Single mutations in a minibinder directed at a BsuPI domain protein

The surface covered by the binder combined strands and loops with a short helical stretch. It was rich in acidic side chains, with a few basic and hydrophobic ones among them. It belonged to an intracellular proteinase inhibitor BsuPI domain-containing protein from Bacillaceae, and the 91-residue binder met it mainly through its fourth helix.

Target sequence: MRKRLKVITSIFLVALSAGCIAEDYDFTPPSVTLSSPDSSQSEKLTEANIKWTGENNKLEEKRIDDVLSYANEQEQLTFQPGQKIDLLFDSEDFMVEDLEAALWKDGTEQELPLDKQRSFTFPEEKGTYILVVELDADSGLAQYVGNIEIK

Starting binder sequence: SEAIYRLLRKLLPEEEREEILRLVEENPEMMEALRRFAEAPPGSRRYYMREFFRAARRAYRSGALSEEEFEAIEDFLEVLFEYIRALAAAQ

The two are predicted to dock like this:
Amino acid sequence: MRKRLKVITSIFLVALSAGCIAEDYDFTPPSVTLSSPDSSQSEKLTEANIKWTGENNKLEEKRIDDVLSYANEQEQLTFQPGQKIDLLFDSEDFMVEDLEAALWKDGTEQELPLDKQRSFTFPEEKGTYILVVELDADSGLAQYVGNIEIK
Amino acid sequence: SEAIYRLLRKLLPEEEREEILRLVEENPEMMEALRRFAEAPPGSRRYYMREFFRAARRAYRSGALSEEEFEAIEDFLEVLFEYIRALAAAQ
Repeated sequence: MRKRLKVITSIFLVALSAGCIAEDYDFTPPSVTLSSPDSSQSEKLTEANIKWTGENNKLEEKRIDDVLSYANEQEQLTFQPGQKIDLLFDSEDFMVEDLEAALWKDGTEQELPLDKQRSFTFPEEKGTYILVVELDADSGLAQYVGNIEIK
Repeated sequence: SEAIYRLLRKLLPEEEREEILRLVEENPEMMEALRRFAEAPPGSRRYYMREFFRAARRAYRSGALSEEEFEAIEDFLEVLFEYIRALAAAQ
């Protein structure tokens, strides 16, 4: 009787603790990282435009008028021509409806096809680019940018 | 609103413009997102197109748009998507 009561009490306390820990009033968009499968290289992208509703129904909104200029101000991330990159989320407690990536150079946009593993390949052409990644999820929209140098 | 009129004139035949304009004007979140799309710098166009679609889905789920009206918006989104692609290809 007392052992069963202690077990029930412990399960209840663990459930309460898990509930308190899982009650994240900070249900923000994930962070997105560029990771190279063939190296230990890992570079975090910068958040730009955000319109995201957490599970507590609180709206997080950030607006950047000129995304390309904003991205150009960020710390430059260096990659090699033709380098394969994985897009990694730090968490995925939402349903991904669409994920797109594109590079900008001299006002021209080129799409970066993502495979099922959320991987893409940087172009062979060296130079400075802006990477834009857009996440469309059930929780909202999030846009990420990177100031990219391919050399 | 003038930005929206100019966009619709560019993208749609006359008969379709009136329908899309009515739907947008009746749904403030859709109208604001479409206005932002029409005024957006190149790097923000896809983002506001997605915001417009999400506003339309909310309007549909709430009953503010009928199924037929939501289908008309989905068709219009194809036009917006092709417009963005055409702008990218022209450079």

Every structure and outcome described here was computed by a predictive model, and none was measured in the laboratory. Each mutant carried one new mutation in the binder and was compared with the running best, initially the starting design.

With p.Pro42Val, the design was likely a poorer binder than the running best. Pro42, at the start of helix 4, rested against the target's Trp104, and valine did the same. However, the binder's Gly43 lost its backbone hydrogen bond to target Gln143, and its Arg46 lost a salt bridge to target Glu111. Proline restricts the backbone and suits the first turn of a helix, so it may have held these neighbors in position.

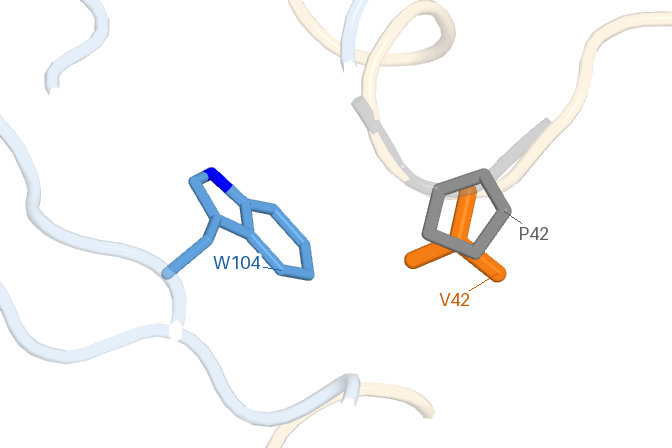
The p.Pro42Val site beside target Trp104, with the old side chain in gray, the new one in orange and target residues in blue. These views use one predicted model apiece and draw its polar contacts as dashes; some don't hold up in repeat predictions, and the text doesn't count them.

The p.Pro42Ile variant was predicted to bind the target less tightly than the running best. Isoleucine also kept the contact with target Trp104, but the hydrogen bond from binder Gly43 to target Gln143 again disappeared. The binder's Glu51 also stopped packing and pairing with the target's Lys51. A hydrophobic side chain alone apparently could not replace the proline ring.

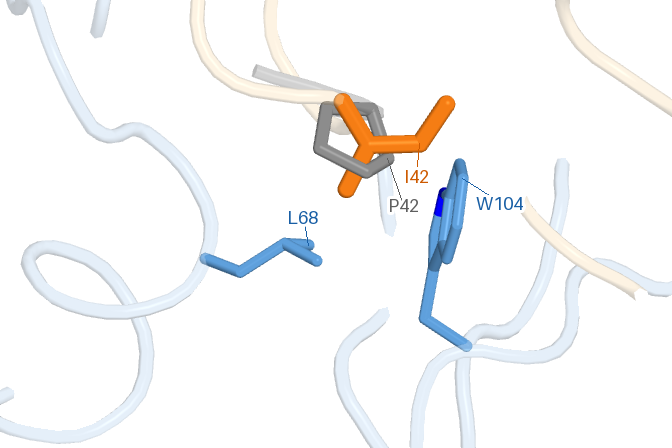
The p.Pro42Ile site with target Leu68 and Trp104.

The computed effect of p.Tyr47His was strongly unfavorable for binding. Tyr47, in helix 4, had lain against the target's Asn49, Leu141 and Gln143 and formed a hydrogen bond to the backbone of target Lys51. The mutant could not be placed on the target with confidence, so its contacts were unknown. The smaller, more polar histidine ring may have been a poor partner for the surface around Leu141.

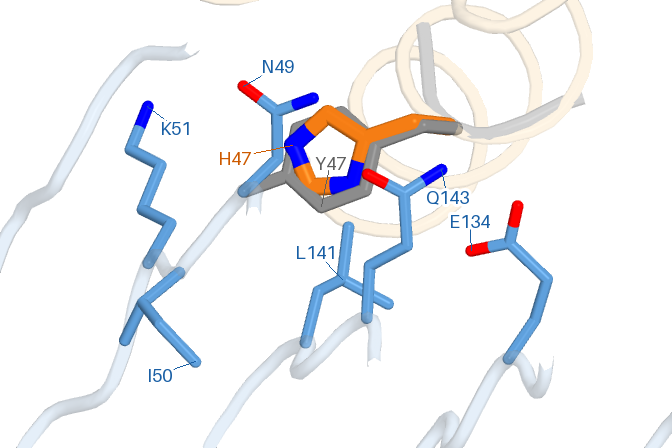
The p.Tyr47His site with target Asn49, Ile50, Lys51, Glu134, Leu141 and Gln143.

With p.Arg54Pro, the design was likely a far poorer binder than the running best. Arg54, further along helix 4, had formed a salt bridge with target Asp136, donated a hydrogen bond to the backbone of Ala137 and lain across Gly140 and Leu141. No reliable arrangement of the complex emerged for the mutant. Proline lacks both the charge and the reach of arginine and tends to break a helix from within, and these possible causes could not be separated.

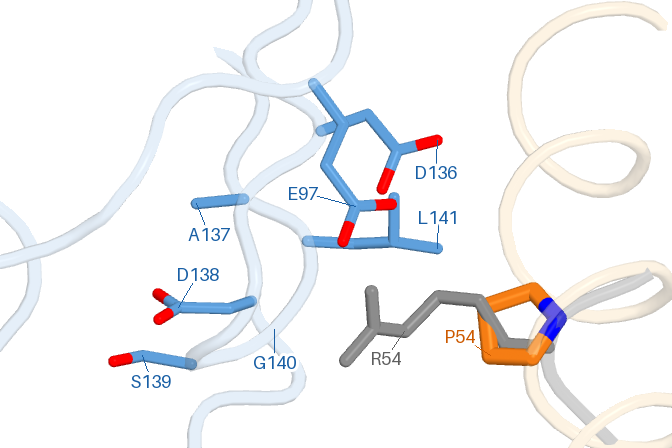
The p.Arg54Pro variant laid onto the earlier design's pose, with target Glu97 and Asp136 through Leu141.

The p.Phe81Lys variant was predicted to bind more tightly than the running best. Neither phenylalanine nor lysine at this position in helix 5 touched the target consistently, so the contacts did not explain the gain. Added positive charge might have suited the acidic target from a distance, although this was conjecture. The mutation was carried forward.

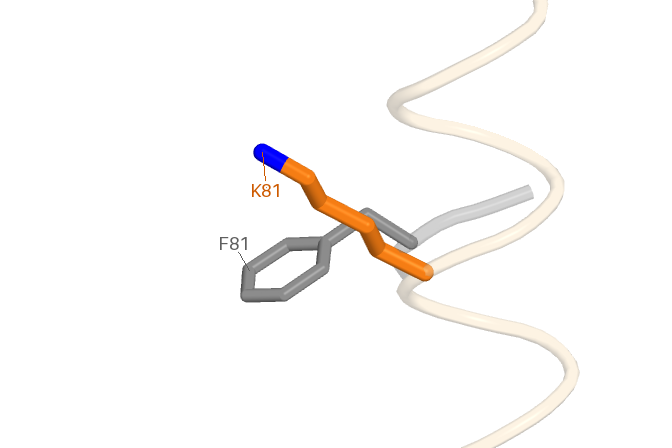
The p.Phe81Lys site, with no target residue near enough to be drawn.

The computed effect of p.Tyr48Asp on binding was roughly neutral. Tyr48, in helix 4, had only grazed the target's Asn49, Arg63 and Ile64. Aspartate formed a salt bridge with Arg63, and the binder's Tyr47 gained contact with target Ile50. An exposed salt bridge often does little more than repay the cost of displacing water from its charges, which may have been the case here. The mutation was not kept.

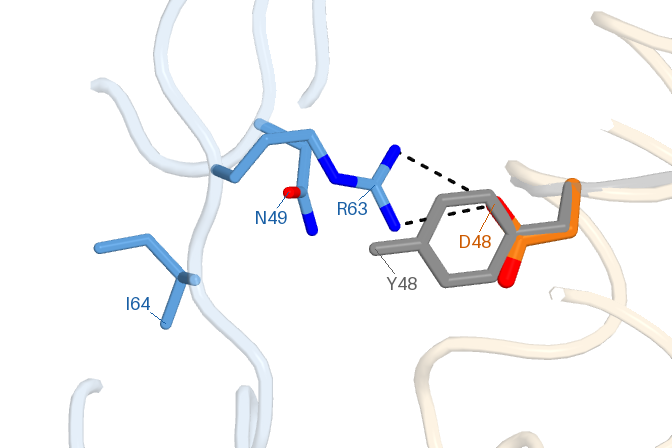
The p.Tyr48Asp site with target Asn49, Arg63 and Ile64.

With p.Arg36Lys, the design was likely a poorer binder than the running best. Arg36, in helix 3, had paired with target Glu61 and packed against target Arg63 despite their like charges. Lysine lost both interactions yet remained close to the positive charge of Arg63. The binder's Ser44 also lost a hydrogen bond to the backbone of target Asp65, while binder Arg85 gained a salt bridge to target Glu111 and some like-charge encounters elsewhere disappeared. The flat guanidinium group of arginine can stack against another arginine, which may explain why preserving the charge was insufficient.

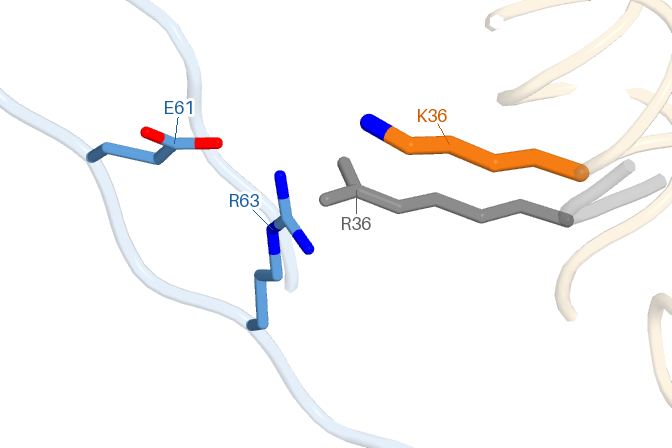
The p.Arg36Lys site with target Glu61 and Arg63.

The p.Arg57Tyr variant was predicted to bind about as tightly as the running best. Arg57, in helix 4, had formed salt bridges with the target's Glu97 and Asp136, whereas tyrosine made no lasting contact. Elsewhere, the binder's Pro41 settled against target Asp66. The lost pairings seemed dispensable, perhaps because binder Arg50 and Arg54 also served this acidic patch. The running best was unchanged.

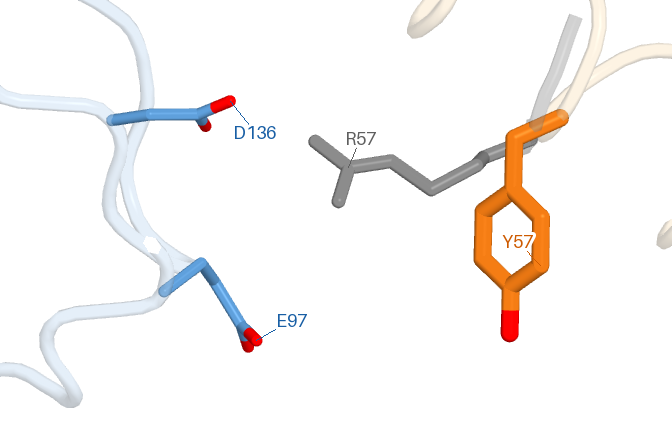
The p.Arg57Tyr site with target Glu97 and Asp136.

The computed effect of p.Ser44Phe was strongly unfavorable for binding. Ser44, early in helix 4, had formed a hydrogen bond to the backbone of target Asp65, and the mutant yielded no trustworthy model of the complex. Phenylalanine cannot make that bond, and its ring was probably too bulky for a position so close to the target's main chain.

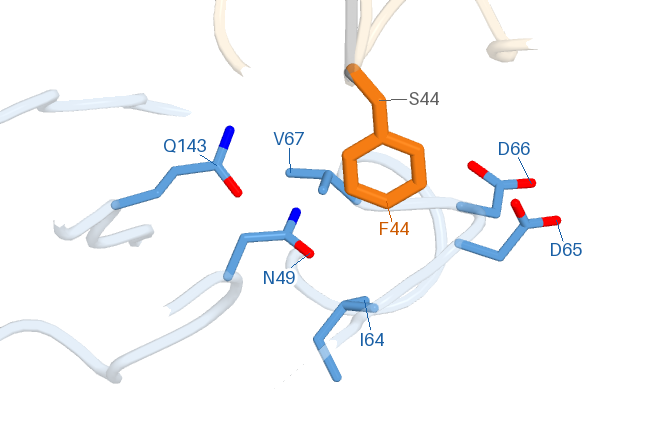
The p.Ser44Phe variant laid onto the earlier design's pose, with target Asn49, Ile64 through Val67, and Gln143.

With p.Pro41Arg, the design was likely a far better binder than the running best. Pro41, in the loop before helix 4, had only brushed the target's Asp65 and Asp66. Arginine packed against Asp66 and formed a salt bridge with it. The binder's Tyr47 gained contact with target Ile50, although binder Ser44 lost its hydrogen bond to target Asp65. A long, positive side chain plausibly took advantage of an acidic loop that proline had hardly engaged. The mutation joined p.Phe81Lys in the running best.

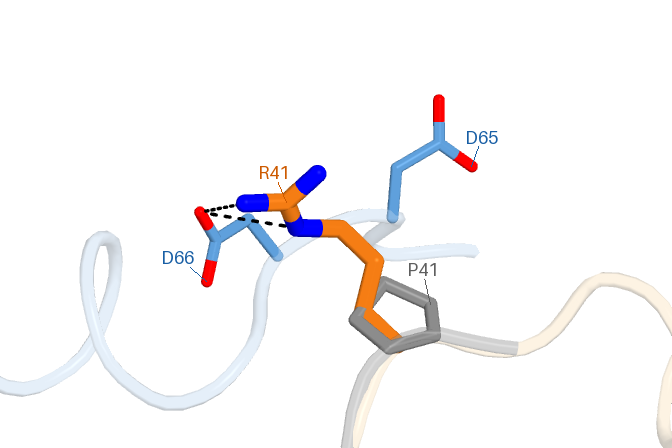
The p.Pro41Arg site with target Asp65 and Asp66.

The p.Pro42Ile variant of this updated design was predicted to bind far less tightly than the running best. Contact with target Trp104 persisted, but binder Gly43 lost its hydrogen bond to target Gln143 and binder Arg46 lost its salt bridge to target Glu111. The Gly43 bond had thus vanished in every replacement of Pro42, supporting the inference that this proline shaped the local backbone. With Pro41 already gone, that role may have mattered more.

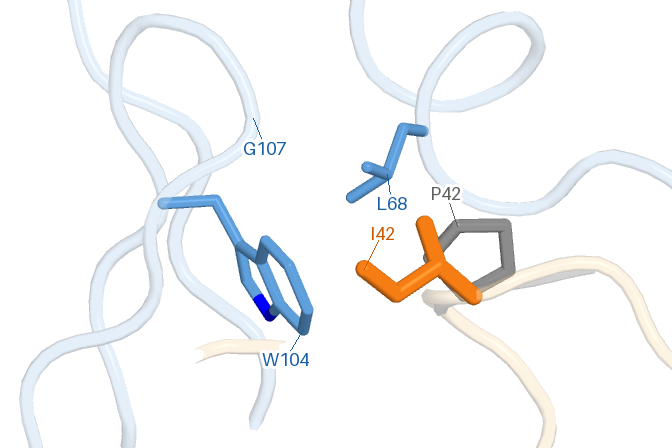
The p.Pro42Ile site with target Leu68, Trp104 and Gly107.

The computed effect of p.Arg46Tyr was unfavorable for binding. Arg46, in helix 4, had formed salt bridges with the target's Glu109 and Glu111, while tyrosine made only glancing contact with Glu109 and Glu134. The binder's terminal Gln91 also came away from target Gly107. An uncharged ring was presumably a poor match for this cluster of carboxylates, in contrast to the tolerance seen at binder position 57.

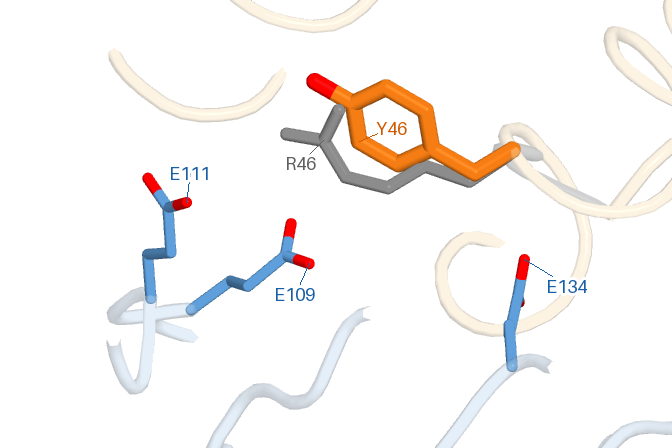
The p.Arg46Tyr site with target Glu109, Glu111 and Glu134.

With p.Tyr47Phe, the design was likely a better binder than the running best. Phenylalanine kept the packing against target Asn49, Ile50 and Leu141, but gave up the contact with Gln143 and the hydrogen bonds to the backbone of Ile50 and Lys51. Binder Ser44 gained a hydrogen bond to the backbone of target Ile64 and binder Glu51 packed against target Lys51, while binder Arg50 lost its salt bridge to target Glu134. Together with the histidine result, this suggested that the site valued a large hydrophobic ring above hydrogen bonding. The mutation was carried forward.

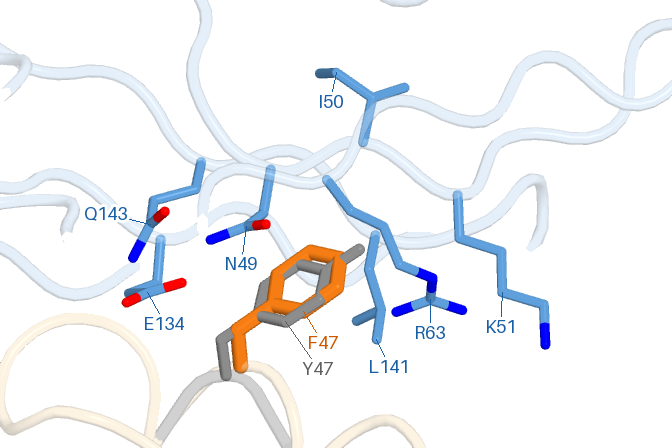
The p.Tyr47Phe site with target residues including Asn49, Ile50, Lys51, Leu141 and Gln143.

The p.Glu51Asp variant was predicted to bind about as tightly as the running best. The binder's Glu51, in helix 4, had formed salt bridges with the target's Lys51 and Arg63. The shorter aspartate lost Arg63 but still packed and paired with Lys51, which appeared to suffice. Binder Ser44 lost its bond to target Ile64 and binder Arg50 its packing against target Asp98, without evident cost. Glutamate was retained.

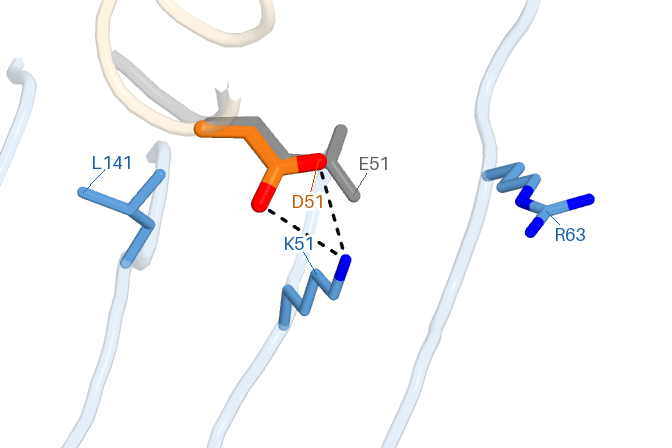
The p.Glu51Asp site with target Lys51, Arg63 and Leu141.

The computed effect of p.Glu51Asn was unfavorable for binding. Asparagine paired with neither of the target's basic residues, Lys51 and Arg63, and lay against target Leu141 instead. Binder Arg50 regained its salt bridge to target Glu134 but lost its packing against Asp98. Because asparagine is close to aspartate in size, the decline most likely reflected the missing negative charge. The mutation was discarded.

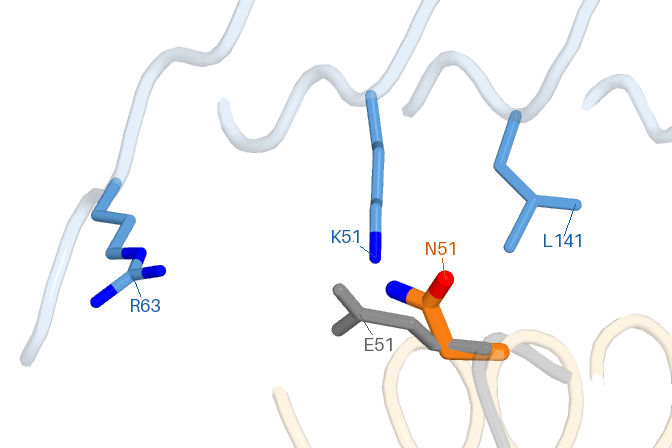
The p.Glu51Asn site with target Lys51, Arg63 and Leu141.

The best design overall carried p.Pro41Arg, p.Tyr47Phe and p.Phe81Lys. It was predicted to bind far better than the starting design, and its interface was modelled with confidence.

Final binder sequence: SEAIYRLLRKLLPEEEREEILRLVEENPEMMEALRRFAEARPGSRRFYMREFFRAARRAYRSGALSEEEFEAIEDFLEVLKEYIRALAAAQ

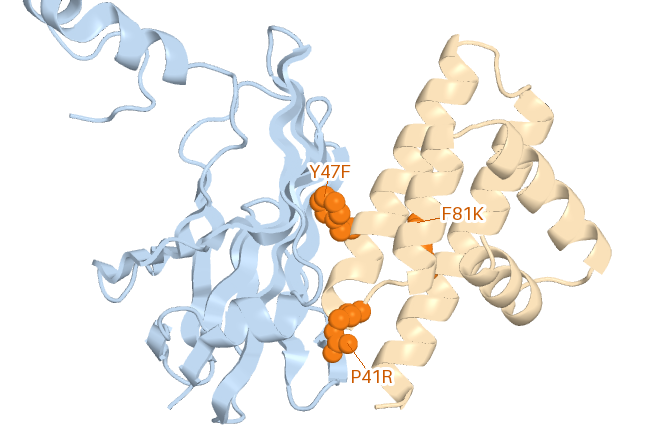
The whole final complex, with the target in pale blue, the binder in pale orange and the side chains that differ from the start as orange spheres.

Overall, the predictions favored a binder that set a hydrophobic ring among well-placed charges. At binder position 47, phenylalanine best suited the target's Asn49, Ile50 and Leu141. Arginine was favored at position 41 facing target Asp66, at 46 facing Glu109 and Glu111, and at 36 beside Arg63. Binder Arg54 engaged target Asp136 but was tested only against proline, and binder Arg50 bridged target Asp98, Glu100 and Asp136 but was never mutated. Position 51 called for an acidic side chain opposite the target's Lys51, position 42 for proline against target Trp104, and position 44 for a small residue such as serine. Lysine was preferred to phenylalanine at 81 for no evident structural reason, and positions 48 and 57 tolerated the changes tried. The predictions argued against branched replacements for Pro42, bulk at 44, histidine at 47, proline at 54, lysine at 36, and loss of charge at 46 or 51.